# Fitting a nanobody to ferrous iron transport protein A

A surface that mixes exposed nonpolar side chains with charged groups and open backbone poses a chemical problem: a binder must cover the oily patches without leaving polar atoms buried and unpaired. The site considered here, on ferrous iron transport protein A from Chloroflexota, presented that mixture across loops, strands and helices.

Target sequence: MMTGQTTLDQLQPGVKARVISLANTGTERRRFMDLGILPGARIEVELQNPLGDPTAYRIRGAVIALRREQANQIAITMEEETERQ

Starting nanobody: QLQLVESGGGLVQAGGSMRLSCAASGSVSNDFSGWHRQAPGKQRELVAAINDGKTKYDDSVKGRFTISRDNTKNTVYLQMNSLKVEDTAVYYCARTVIDGGVGSLYWGQGTQVTVSS

Predicted starting complex, target first:
Amino acid sequence: MMTGQTTLDQLQPGVKARVISLANTGTERRRFMDLGILPGARIEVELQNPLGDPTAYRIRGAVIALRREQANQIAITMEEETERQ
Amino acid sequence: QLQLVESGGGLVQAGGSMRLSCAASGSVSNDFSGWHRQAPGKQRELVAAINDGKTKYDDSVKGRFTISRDNTKNTVYLQMNSLKVEDTAVYYCARTVIDGGVGSLYWGQGTQVTVSS
């Protein structure tokens, strides 16, 4: 399957993912990196807001809340399904 | 650093009512606030959520529970009416606070609600 890449705002509870890249820049990008949002980092949904925004994510044991507009700048691949090439 | 203080739990007879309160120690944005509960041996489950005036309820409590928010007191309430033994659980308040595009999820310590027949 070729559909393993998406953005963090699409991640559902119970699905584990890895960060591929960050599309944001400047101070916000630096802050994300300081919090551990880096290529290769594992990330999962801690608490989904059934009313939309924000969503809390777990990254290496830390829990941070992001709105969709921040989360959609983080590219991820889902670990639940791995296709060997 | 935000702290959440739950209060209002205790023992109540089936058919009765109880109101839980979740007071925040600091400024709280109009982001997610909600109540969850965990009965012995079960997963923690969402009971009610409120965000920016909109609400959502678990089907098991719809029509019986009402979540509300008093921004002047930084407090979220859960009014529980027509209580059933099945509502017995530890109730947890959850709130998110976004500051500068990145926020935190906060949980209260939990308050026991016990409904006796």

Residues are numbered sequentially along each chain, without an antibody numbering scheme. All structures and effects on binding were computed, and none was measured.

In the starting model, the nanobody's second complementarity-determining region (CDR2) lay against the target loop containing Pro50 and Leu51. CDR1 reached target Asn49, Pro54 and Arg67, while CDR3 ran along the target strand at Ala65 and met the helix bearing Arg31 and Leu35. Each design carried one substitution in the current lead, the best nanobody up to that point.

## Lys56 to Phe

When Lys56 in CDR2 was changed to Phe, contact with the target was predicted to strengthen. Both side chains rested against target Pro50 and Leu51, but an aromatic ring plausibly suited this nonpolar pair better than a flexible, charged chain. Although binder Ala49 and Trp107 lost contacts, this design became the current lead.

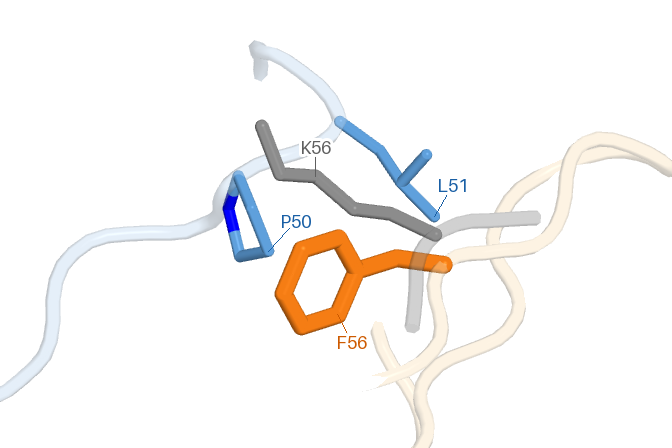
Lys56 to Phe beside target Pro50 and Leu51, with the old side chain gray, the new one orange and target residues blue. Dashes in these pictures mark polar contacts in a single prediction; the text follows the consensus of the predictions, so the two can differ.

## Gly101 to Tyr

For the Gly101 to Tyr variant, modelled binding improved. Glycine at this CDR3 position had only grazed the target, whereas tyrosine lay against target Glu28. The added surface on the helix may have helped, as may a new hydrogen bond from the binder's Gly100 backbone to target Arg67. The substitution was carried forward.

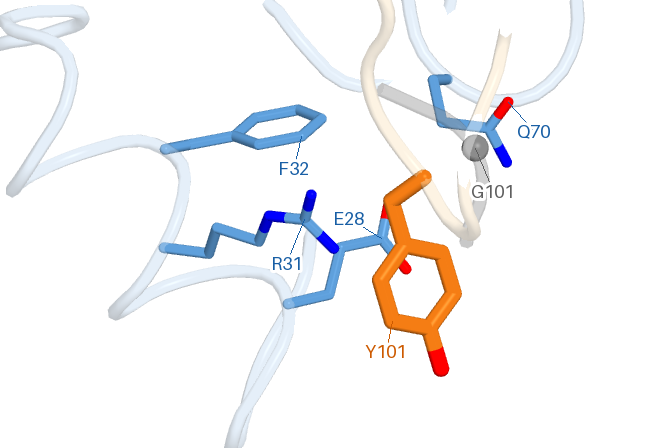
Gly101 to Tyr with target Glu28, Arg31, Phe32 and Gln70.

## Ile98 to Thr

Predicted affinity after Ile98 to Thr stood far below that of the current lead. This CDR3 isoleucine had pressed against target Pro54 and Arg67, while the smaller, more polar threonine held no lasting contact. A new salt bridge between binder Asp99 and target Arg31 apparently could not repay the lost packing, and Ile98 was kept.

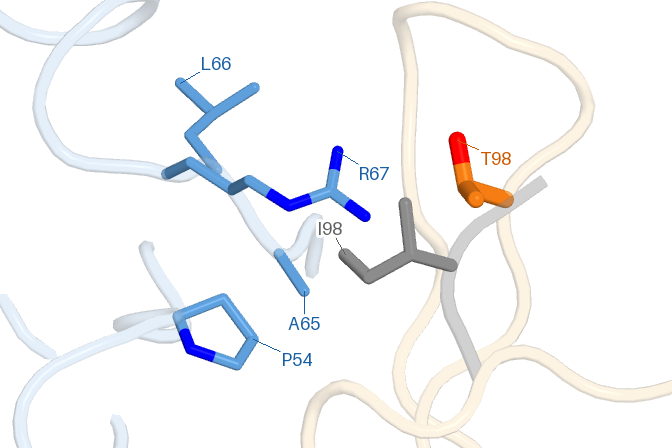
Ile98 to Thr with target Pro54, Ala65, Leu66 and Arg67.

## Phe32 to Ile

Changing binder Phe32 to Ile, in CDR1, was expected to weaken the interaction. The side chain exchanged target Asn49 for Pro54 as its partner. Meanwhile, binder Asn51 lost its hydrogen bond to the target backbone and binder Trp107 left target Leu47, suggesting that the ring had helped seat the wider interface. Phenylalanine stayed.

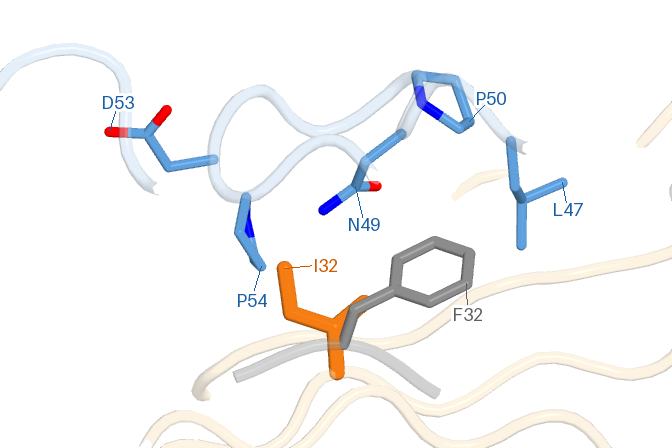
Binder Phe32 to Ile with target Leu47, Asn49, Asp53 and Pro54.

## Thr96 to Ser

For the Thr96 to Ser variant, computed binding was essentially unchanged. Threonine in CDR3 had touched target Pro54 and Ala65, which serine, lacking the methyl group, scarcely reached. That small contact seemed to contribute little, and the current lead stood.

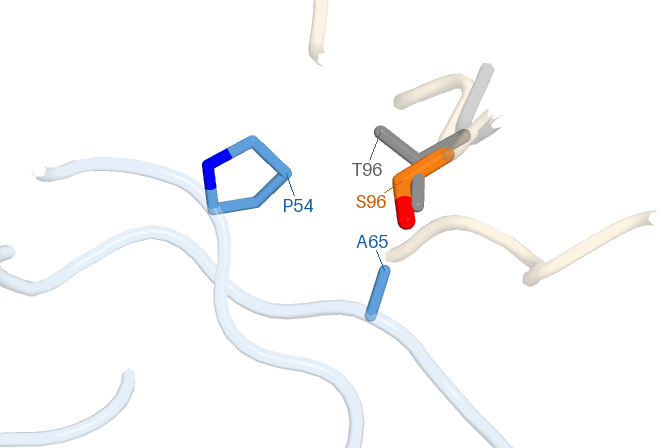
Thr96 to Ser beside target Pro54 and Ala65.

## Thr55 to Phe

Modelled affinity after Thr55 to Phe stood about level with that of the current lead. Both residues merely brushed target Leu51 from CDR2, so the ring apparently found little to cover, although neighbouring binder Lys54 gained contact with that leucine. The substitution was set aside.

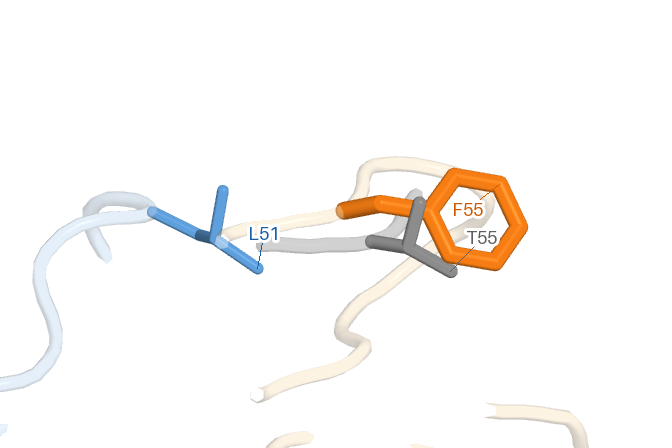
Thr55 to Phe near target Leu51.

## Tyr101 to Val

When Tyr101 was changed to Val, binding was predicted to persist at about the same strength. Valine preserved the contact with target Glu28 and also reached Gln70, implying that an aromatic ring was not required here. With no clear gain, tyrosine remained.

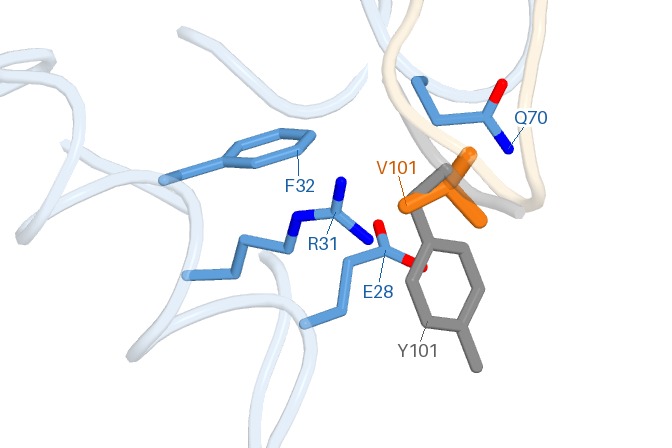
Tyr101 to Val with target Glu28, Arg31, Phe32 and Gln70.

## Ile98 to Val

For the Ile98 to Val variant, expected binding held steady. Valine still met target Pro54 and Arg67, and added Ala65. Because valine and threonine have nearly the same shape, their different outcomes suggested that nonpolar character mattered more than length at this position. Isoleucine was retained.

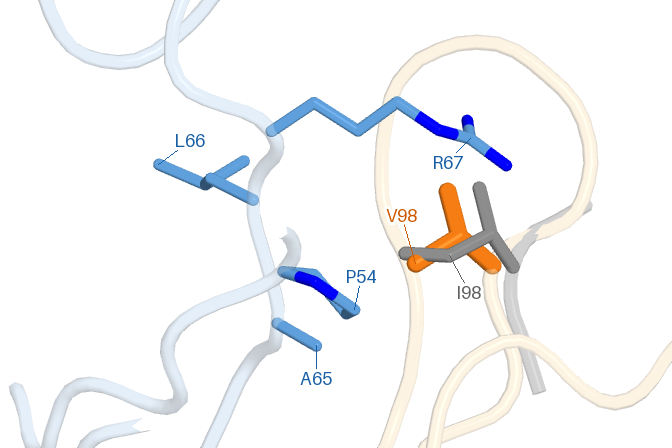
Ile98 to Val with target Pro54, Ala65, Leu66 and Arg67.

## Gly103 to Ile

Computed affinity after Gly103 to Ile fell below that of the current lead. The main-chain hydrogen bond from this CDR3 residue to target Ala65 survived, and new contacts formed there and elsewhere. However, binder Thr96 and Ile98 both left target Pro54, and binder Asn51 lost its hydrogen bond. The added bulk may have shifted the nanobody away from the target loop, and glycine was kept.

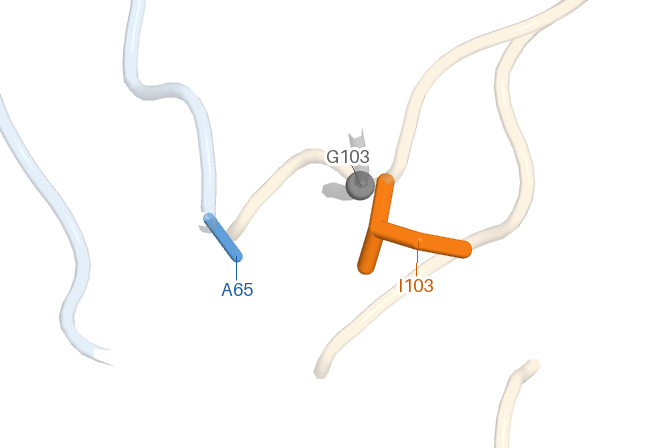
Gly103 to Ile beside target Ala65.

## Asn51 to Tyr

When Asn51 in CDR2 was changed to Tyr, the interaction was predicted to weaken sharply. Asparagine had leaned on target Leu51 and hydrogen-bonded to the backbone of target Asp53. The variant could not be placed reliably on the target, so its contacts were unknown, but tyrosine was plausibly too large to replace the compact amide. Asn51 stayed.

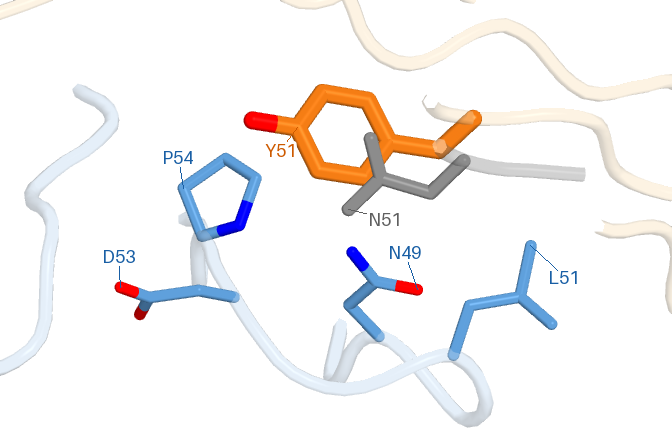
Asn51 to Tyr with target Asn49, Leu51, Asp53 and Pro54.

## Thr55 to Ile

For the Thr55 to Ile variant, modelled binding hardly changed. Like threonine and phenylalanine, isoleucine only skimmed target Leu51, while binder Lys54 again settled against that residue. Position 55 seemed too peripheral to reward nonpolar surface, and threonine remained.

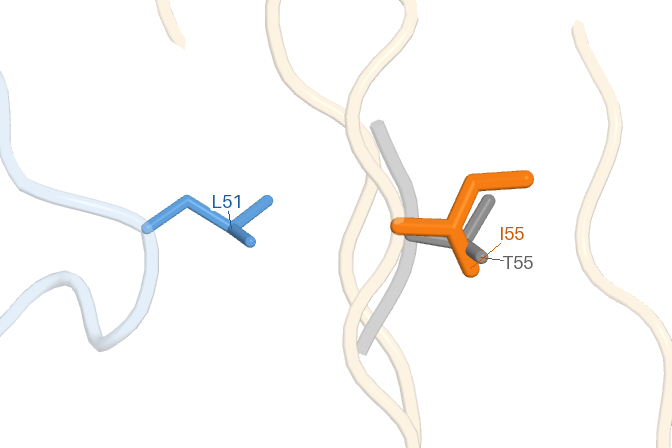
Thr55 to Ile near target Leu51.

## Asp99 to Ile

Predicted affinity after Asp99 to Ile roughly matched that of the current lead. Neither residue engaged the target consistently from this CDR3 position, which probably explained why removing the charge mattered so little. The substitution was not adopted.

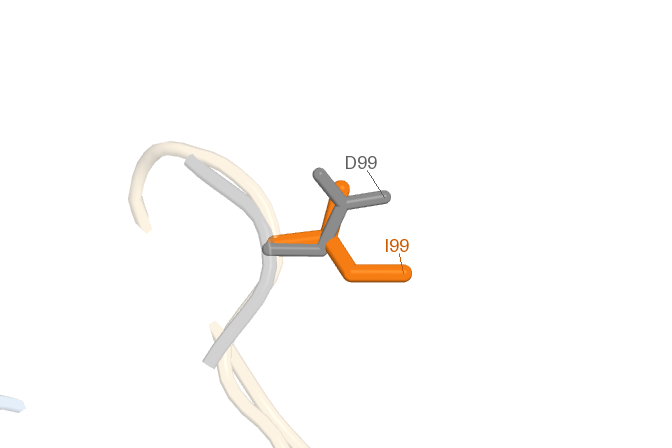
Asp99 to Ile, with no target residue close enough to be drawn.

## Lys54 to Arg

Changing Lys54 to Arg, in CDR2, was expected to leave binding much as it was. Lysine had made only glancing contact with target Leu51, whereas arginine lay against it and hydrogen-bonded to its backbone. These added contacts did not explain the neutral result. Lysine was kept.

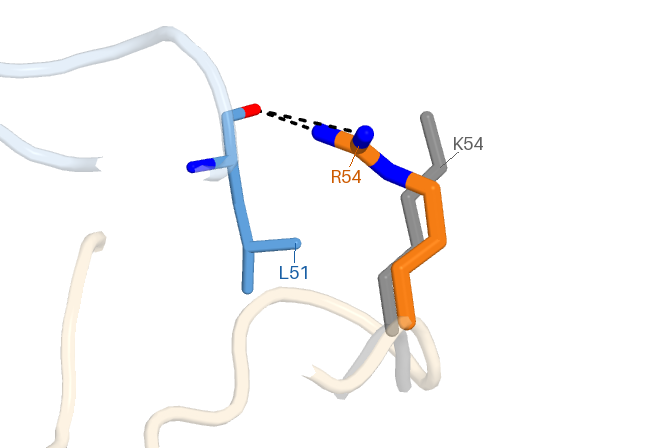
Lys54 to Arg beside target Leu51.

## Asp31 to Glu

For the Asp31 to Glu variant, computed binding remained about the same. Either acid at this CDR1 position touched target Pro54 and formed a salt bridge with target Arg67. The pairing apparently tolerated an extra methylene group without benefiting from it, and aspartate stayed.

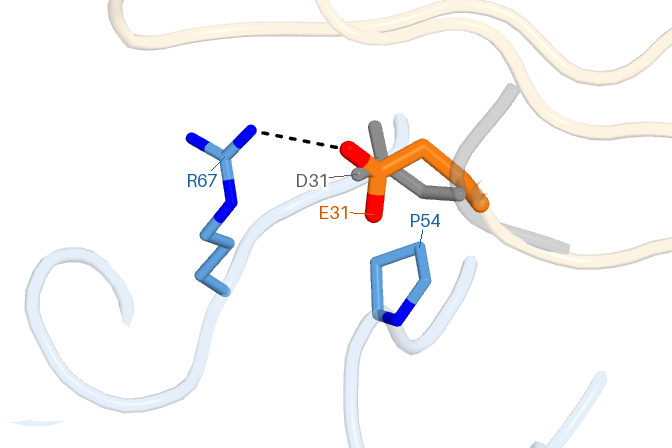
Asp31 to Glu with target Pro54 and Arg67.

## Val102 to Ser

Expected affinity after Val102 to Ser stood about level with that of the current lead. This CDR3 valine had nestled among target Phe32, Leu35 and Leu66, which serine touched only lightly. Binder Tyr101 gained contact with target Phe32 and may have compensated, though the contacts did not fully explain the tolerance. Valine was retained.

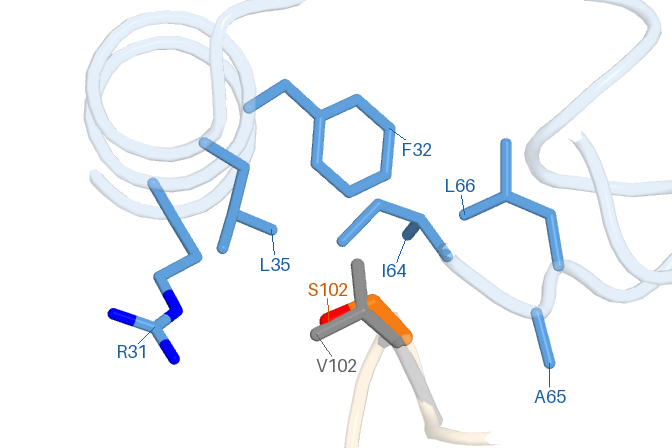
Val102 to Ser with target Arg31, Phe32, Leu35 and Leu66.

## Thr96 to Ile

When Thr96 was changed to Ile, contact with the target was predicted to strengthen. Threonine had met target Pro54 and Ala65; isoleucine met only Pro54, while binder Phe32 regained contact with target Leu47. Since serine had been neutral, the gain may have come from placing a larger, wholly nonpolar side chain against the proline ring. This design became the current lead.

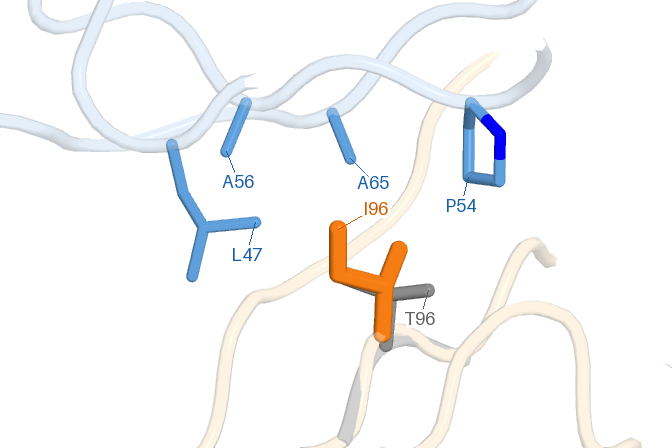
Thr96 to Ile with target Leu47, Pro54, Ala56 and Ala65.

## Tyr101 to Gly

For the Tyr101 to Gly variant, modelled binding deteriorated. Packing against target Glu28 disappeared, and binder Ile98 lost contact with target Ala65. New hydrogen bonds from the binder backbone to target Gln70 and Arg31 apparently did not compensate. As valine had served about as well as tyrosine, a side chain here probably helped by covering the helix or restraining CDR3. Tyrosine stayed.

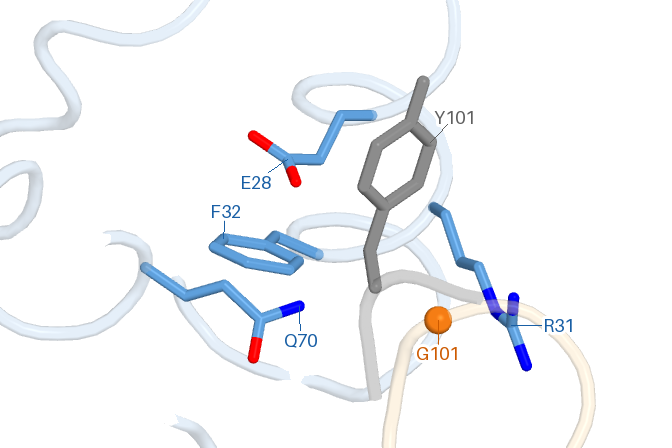
Tyr101 to Gly with target Glu28, Arg31, Phe32 and Gln70.

## Val102 to Ile

Computed affinity after Val102 to Ile stood close to that of the current lead. Isoleucine kept target Phe32 and Leu35 as partners but traded Arg31 and Leu66 for Ile64. Together with the serine result, this suggested a permissive position, and the current lead was unchanged.

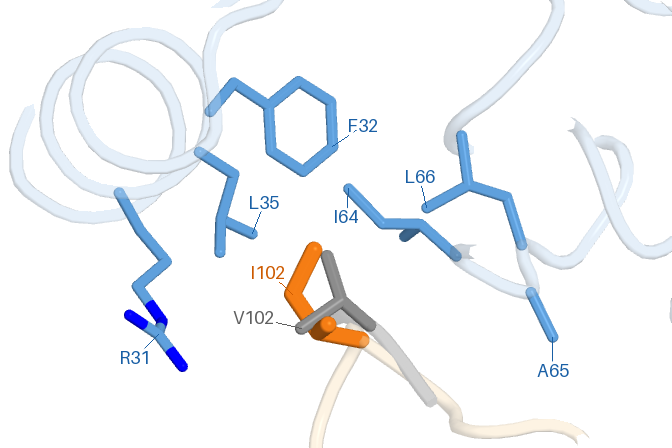
Val102 to Ile with target Arg31, Phe32, Leu35, Ile64 and Leu66.

## What the target asked of a binder

The best design combined Lys56 to Phe, Gly101 to Tyr and Thr96 to Ile. Its interface was modelled with confidence, and its predicted binding ranked far above that of the starting nanobody.

Final nanobody: QLQLVESGGGLVQAGGSMRLSCAASGSVSNDFSGWHRQAPGKQRELVAAINDGKTFYDDSVKGRFTISRDNTKNTVYLQMNSLKVEDTAVYYCARIVIDGYVGSLYWGQGTQVTVSS

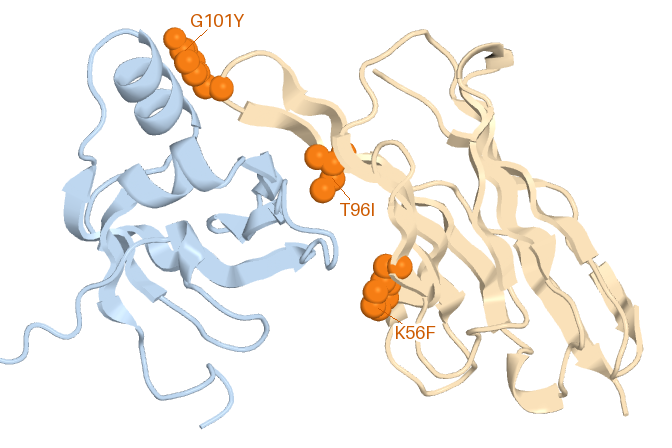
The whole final complex, with the target pale blue, the binder pale orange and the side chains that differ from the start as orange spheres.

Above all, the predictions favored nonpolar cover for the target loop: binder Phe56 against target Pro50 and Leu51, and binder Ile96 with Ile or Val at 98 against target Pro54. They also favored a side chain such as Tyr or Val at binder position 101, facing target Glu28. Around these contacts, the preferred binder residues were Phe32 beside target Leu47 and Asn49, Asn51 bonded to the target Asp53 backbone, and Gly103 paired with the target Ala65 backbone. Either acid served at binder position 31, opposite target Arg67. Binder Leu46, Leu105 and Trp107 supplied further nonpolar contacts but were never varied.

The changes to avoid, according to the predictions, were chiefly a polar residue like threonine at binder position 98 and a bulky ring at 51, followed by isoleucine at 32 or 103 and glycine at 101. The substitutions tried at 54, 55, 99 and 102 made little difference. Extra contacts alone did not ensure better predicted binding, which seemed to depend on adding well-placed side-chain surface while preserving the fit to the target loop.